Student: The target is a xylose isomerase-like TIM barrel domain-containing protein from Saprospiraceae.

Target sequence: MYRNQILVRNIKHLTDARYFAAMGVDWMSMELNNDPTSFMRWHTFKDWVEGVKLAAEIDAVDEMLLSKTIIDARPDGVILTQLIDLEGISDAELFFDTQYVNLDKCPNDSFSIIHFDEIEADQILELNPATTFLQHDWTLDVLDKLLGLGYMGGICFTGGDEDATGMRDYELTDKLIERLMG

Starting minibinder: MKKKRGDAYVQRFEQNENGGLIPTPEYSDDLELAKSLLSDGNVKEVLYSDEIDRMYIIKTKKGNYRVVMLFVD

Here is the predicted structure of the unmutated complex.
């Protein structure tokens, strides 16, 4: 049975990463930057999490960071806000966090992340479900309305938020993922 | 690339002249070593700390280490 792909962005904690992997999400992402610990933390995630593809979120204008990401981190995917093609440089899947009006400028075979509050209902059904993720602070009501339109593309969350004490409440997330898994 | 045994991990790293952190092949899954490296008075600098996951990147009197104690009681 077909189901929507799931991407969880900006994971900061191994506990969250292992939770989402156990729930069967398809993609997770983690920021890579020039903080010296950034790549060491990335490799910790790769060592301790399995069953999920890991994408690096980077500022591709920083050419040294991009080169180090490709050579050292060797991610399954790369999430960019700049429309830069990595063909011939990396086999990683590309995700472009972009606007609907820019979709025709994205490289072939790339994924696009479109923010749900920036797109109209009639535009949603025109999206290519094989290559699109809709990002939102989802509630069950909003998700149900989207799925009721017949949307079959990817669903994107951010997973890096936690309460002030570091405690994590997965109650809503469980329900959202359960709804998406059928 | 799955980590299974003990869910404790200690890896020594070096820091180069540009501030980069270079992992070494010196590593251990010894939980007591992990705890001793984090002991009061041994840690000189915390480069990264996540108390939820018990994950640390630290400089100590005994060297520089990445320490992970996820699922350790």

Tutor: Every structure and effect here is a prediction, and none rests on a binding measurement.

Student: Binder F13, in the first strand, lies against target M40. What does F13→Q do?

Tutor: The mutant is far less likely to bind, by the model, and has no reliable docked position. A polar amide is probably a poor substitute for an aromatic ring beside methionine.

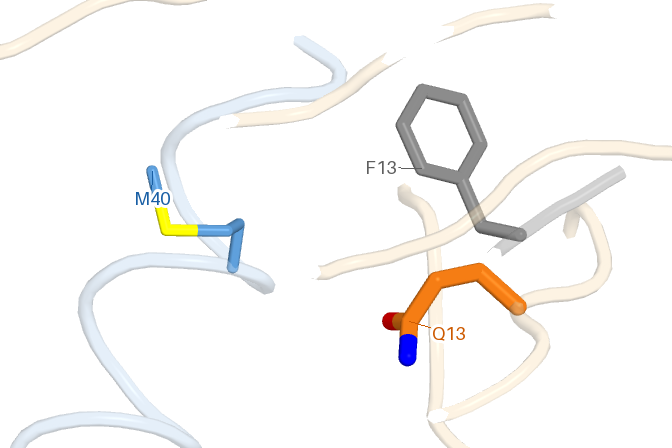
F13→Q beside target M40, with the old side chain gray, the new one orange and target residues blue. Here and below, any dashes link polar atoms that lie close in one sampled model; the text goes by what most predictions agree on, which may be fewer bonds.

Student: Binder L70, in the fifth strand, touches target L14, R18 and W48. How about L70→N?

Tutor: The predicted effect is strongly negative, and the binder's placement becomes uncertain. Asparagine presumably cannot supply the greasy surface that leucine offers L14 and W48.

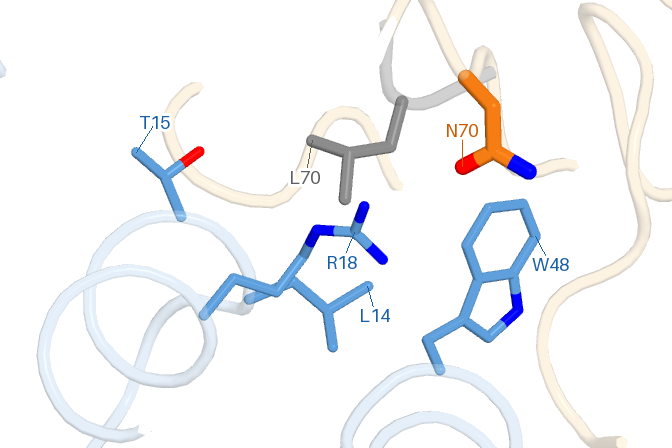
L70→N overlaid on the earlier design's pose, with target L14, T15, R18 and W48.

Student: What about F13→L, putting another hydrophobic residue at the contact with target M40?

Tutor: By the model, binding is much less likely, with no dependable pose. Since glutamine and leucine both fare badly, the ring's size or flat shape seems to matter beyond hydrophobicity.

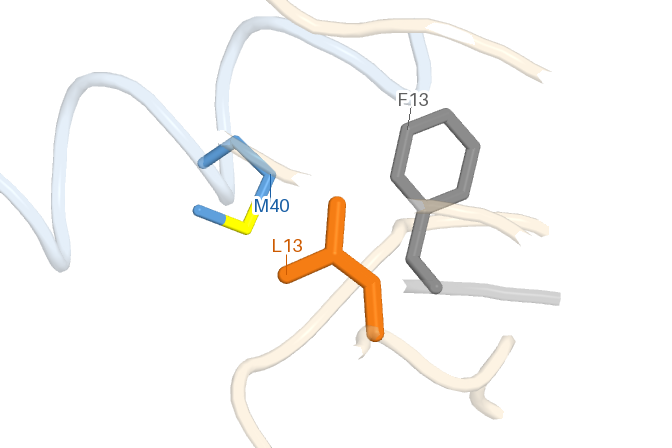
F13→L next to target M40.

Student: Binder K3 sits in a loop, with no consistent target contact. What happens with K3→F?

Tutor: This has a large negative predicted effect. No trustworthy arrangement emerges, and the lysine's contacts do not explain why.

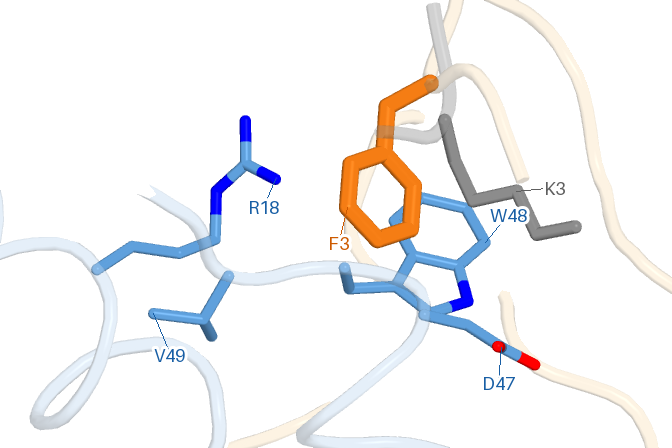
K3→F overlaid on the earlier design's pose, with target R18, D47, W48 and V49.

Student: Binder loop residue D53 touches target H13 and L14, and hydrogen-bonds to the L14 and T15 backbone and the T15 side chain. And D53→H?

Tutor: The model makes this mutant far less likely to bind and cannot place it with confidence. L14 and T15 begin a target helix, where exposed backbone NH groups suit a small carboxylate. Histidine probably cannot reproduce that cap.

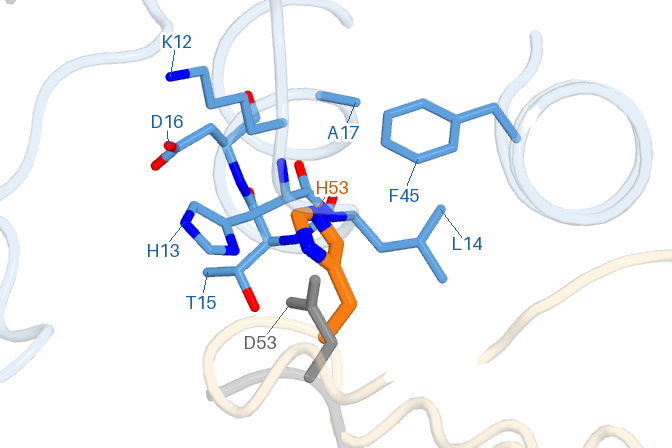
D53→H overlaid on the earlier design's pose, with target residues including H13, L14 and T15.

Student: Binder Y48, in the third strand, rests against target T37 and R41. What comes of Y48→E?

Tutor: The predicted effect is strongly positive, and this becomes the best design so far. E48 still touches T37, now hydrogen-bonds to it, and forms a salt bridge with R41. That charge pairing is a likely reason, although the whole pose also shifts. Binder F13 gains target H43, while binder N16 and I22 reach target D72. Binder L21 loses target T37, and binder R66 loses its packing on target M40 and its hydrogen bond to target T44.

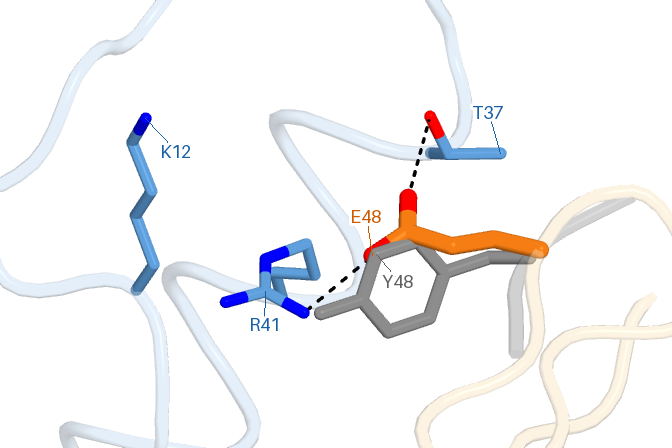
Y48→E with target K12, T37 and R41.

Student: With E48 carried forward, binder P23 in the second strand touches target H43. What does P23→A do?

Tutor: Binding becomes far less likely, by the model. Alanine still touches H43, so the contacts leave this unexplained. Proline's rigidity may help shape the local backbone.

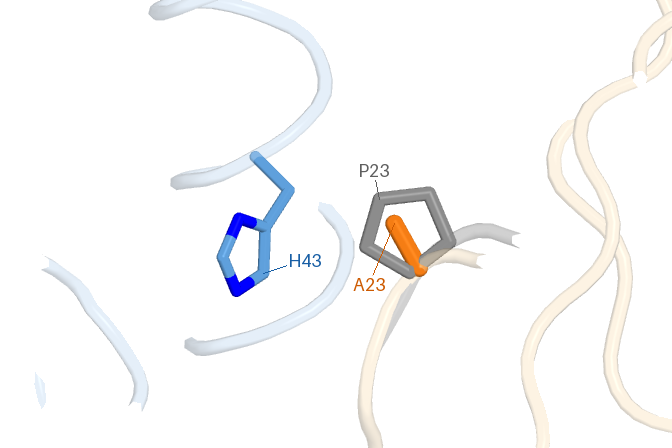
P23→A beside target H43.

Student: Binder Y65, in the fifth strand, leans on target M40. How does Y65→R fare?

Tutor: Its predicted effect is sharply negative, leaving no credible pose. As at binder F13, an aromatic ring appears to suit M40, and a flexible charged chain may cover it poorly.

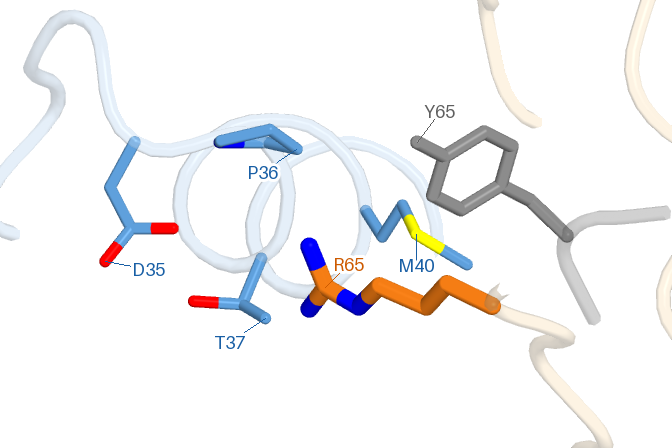
Y65→R overlaid on the earlier design's pose, with target D35, P36, T37 and M40.

Student: Binder Y9, in the first strand, meets target W48. What about Y9→K?

Tutor: This mutant is much less likely to bind, by the model. Lysine still reaches W48, but binder E48, D53 and M69 lose packing against target T37, H13 and L14, respectively. Tyrosine's broad ring may seat the binder more firmly against tryptophan.

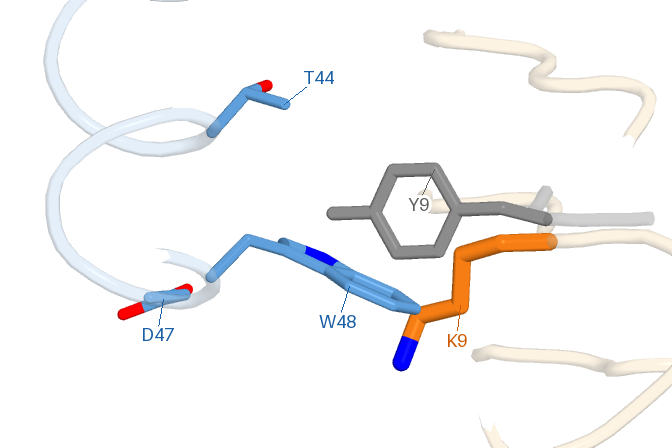
Y9→K with target T44, D47 and W48.

Student: Binder L21, in the second strand, contacts target P36 and M40. And L21→M?

Tutor: The predicted effect is heavily negative, and the docking is uncertain. Methionine is also hydrophobic, so leucine's compact, branched shape may be what fits here.

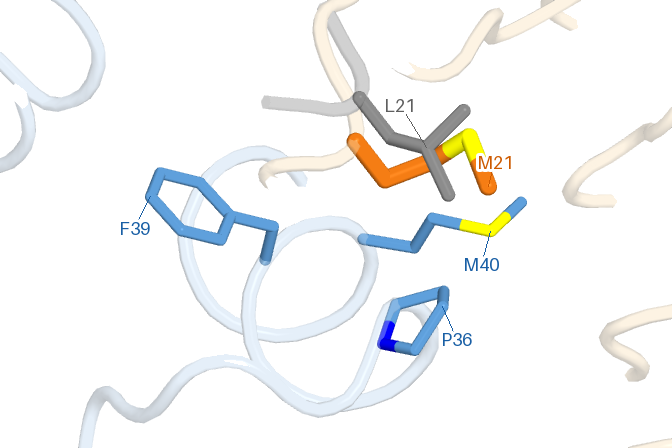
L21→M with target P36, F39 and M40.

Student: Binder F13 now touches both M40 and H43 on the target. What does F13→L do in this setting?

Tutor: Again the model finds binding far less likely and gives no reliable placement. The apparent preference for the ring survives the shift in pose.

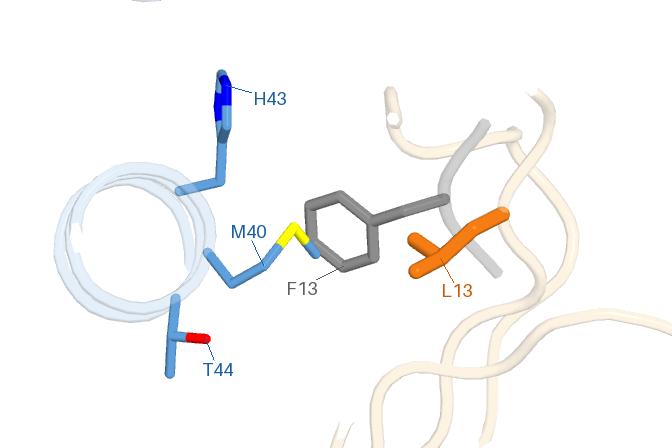
F13→L with target M40, H43 and T44.

Student: Binder D53 still touches target H13 and hydrogen-bonds to target L14 and T15. What follows from D53→I?

Tutor: The predicted effect is negative. Isoleucine touches only L14, and the hydrogen bonds disappear. Binder E48 also loses its hydrogen bond to target T37, while binder I52 and I57 lose target H13 and T37, respectively. As with histidine, the missing carboxylate cap is a plausible cause.

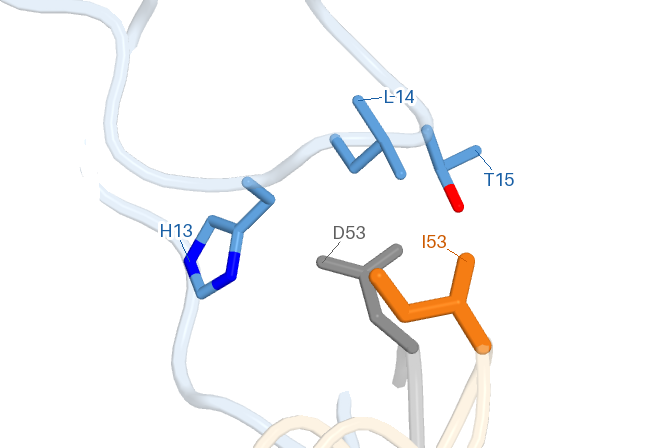
D53→I with target H13, L14 and T15.

Student: In the best design so far, binder K3 forms a salt bridge with target D47 and touches target W48. How about K3→Q?

Tutor: By the model, the mutant is far less likely to bind, and its position is unresolved. Losing the positive charge may contribute. However, phenylalanine also fares badly where K3 has no consistent contact, so the salt bridge is probably not the whole explanation.

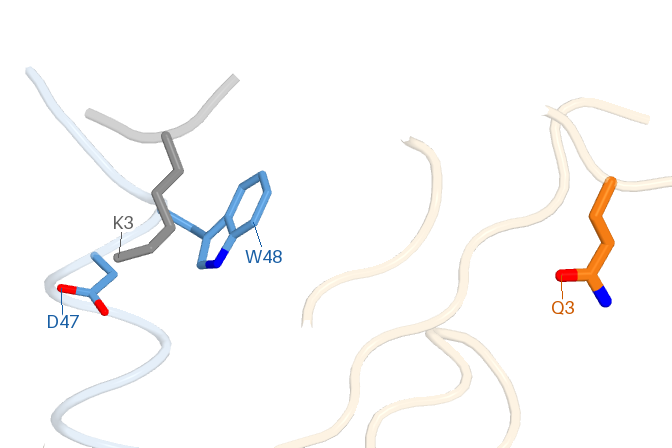
K3→Q overlaid on the earlier design's pose, with target D47 and W48.

Student: Binder G20, in the second strand, only grazes target D72. What does G20→S do?

Tutor: It is more likely to bind, by the model, and becomes the best design so far. Serine lies against D72 and hydrogen-bonds to it, although binder E48 loses its packing on target T37. The small hydroxyl probably gives the carboxylate a partner without crowding it.

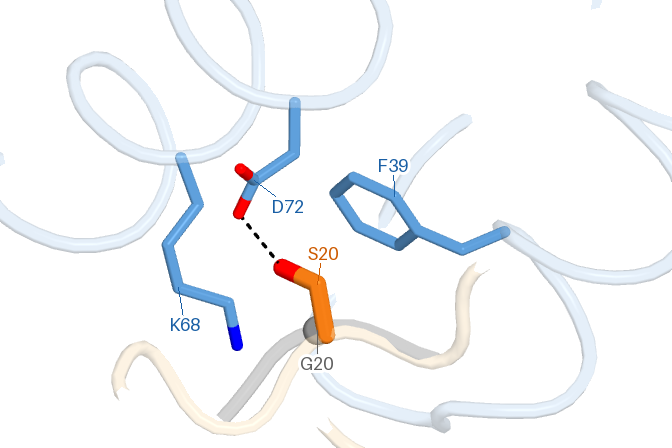
G20→S with target F39, K68 and D72.

Student: Keeping E48 and S20, what about L21→A, where the leucine touches target P36 and M40?

Tutor: The predicted effect is strongly negative, with no convincing pose. Alanine likely leaves a gap. Together with the methionine result, this suggests that both bulk and shape count.

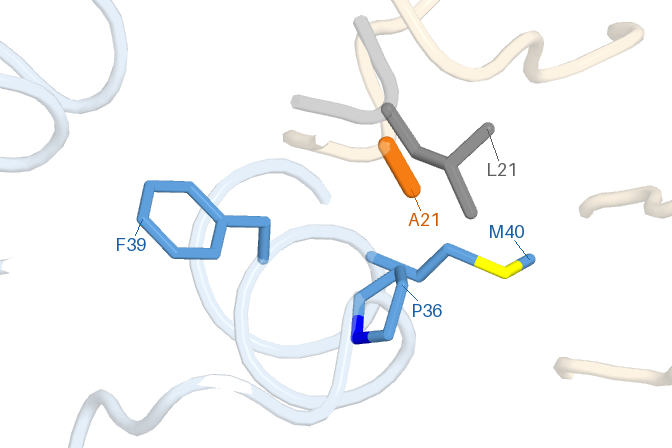
L21→A with target P36, F39 and M40.

Student: Binder R66, in the fifth strand, now just brushes target M40. And R66→K?

Tutor: Binding is much less likely, by the model, and no dependable docking remains. The charge is conserved and the original contact is marginal, so the contacts offer no explanation.

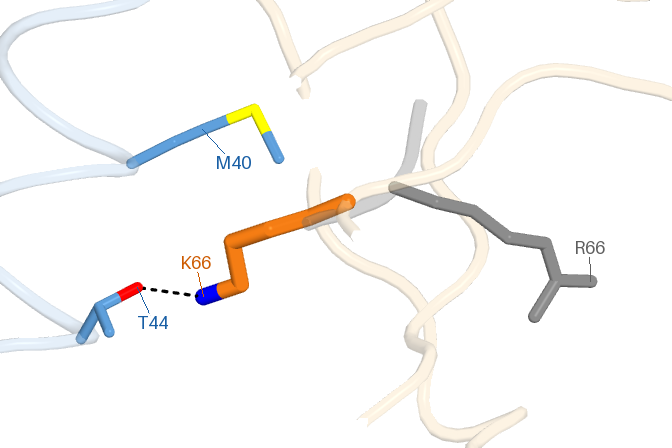
R66→K with target M40 and T44.

Student: Which design is best overall?

Tutor: The one carrying Y48→E + G20→S. By the model, it is far more likely to bind than the starting design, and its interface is predicted with confidence.

Final sequence: MKKKRGDAYVQRFEQNENGSLIPTPEYSDDLELAKSLLSDGNVKEVLESDEIDRMYIIKTKKGNYRVVMLFVD

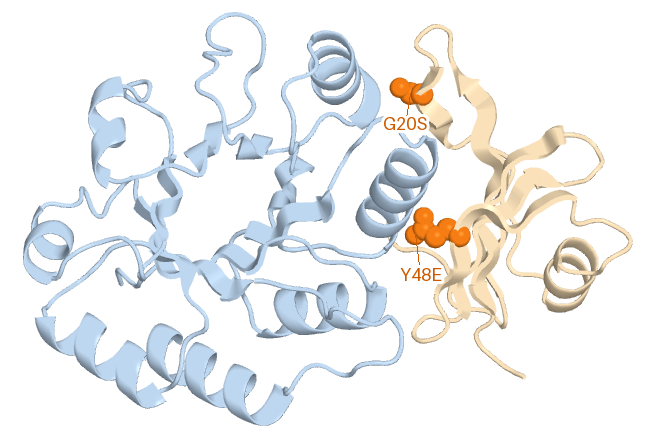
The final complex, with the target pale blue, the binder pale orange and the side chains that differ from the start as orange spheres.

Student: What does this target want from a binder?

Tutor: The predictions favor well-fitted hydrophobic side chains around target M40: aromatic rings at binder positions 13 and 65, and leucine at 21, which also touches target P36. They likewise favor tyrosine at binder position 9 against target W48.

Among polar contacts, they favor aspartate at binder position 53 for the helix start at target L14 and T15, glutamate at 48 for target T37 and R41, and serine at 20 for target D72.

For less clear reasons, they favor keeping binder K3, P23 and R66. The same goes for binder L70, which is tested only in the starting pose and makes no evident contact in the final one.

By these predictions, avoid trading the aromatic rings for polar or charged chains, or removing the capping carboxylate. Do not assume that similar residues are interchangeable either: F13→L, L21→M and R66→K each have a large negative predicted effect.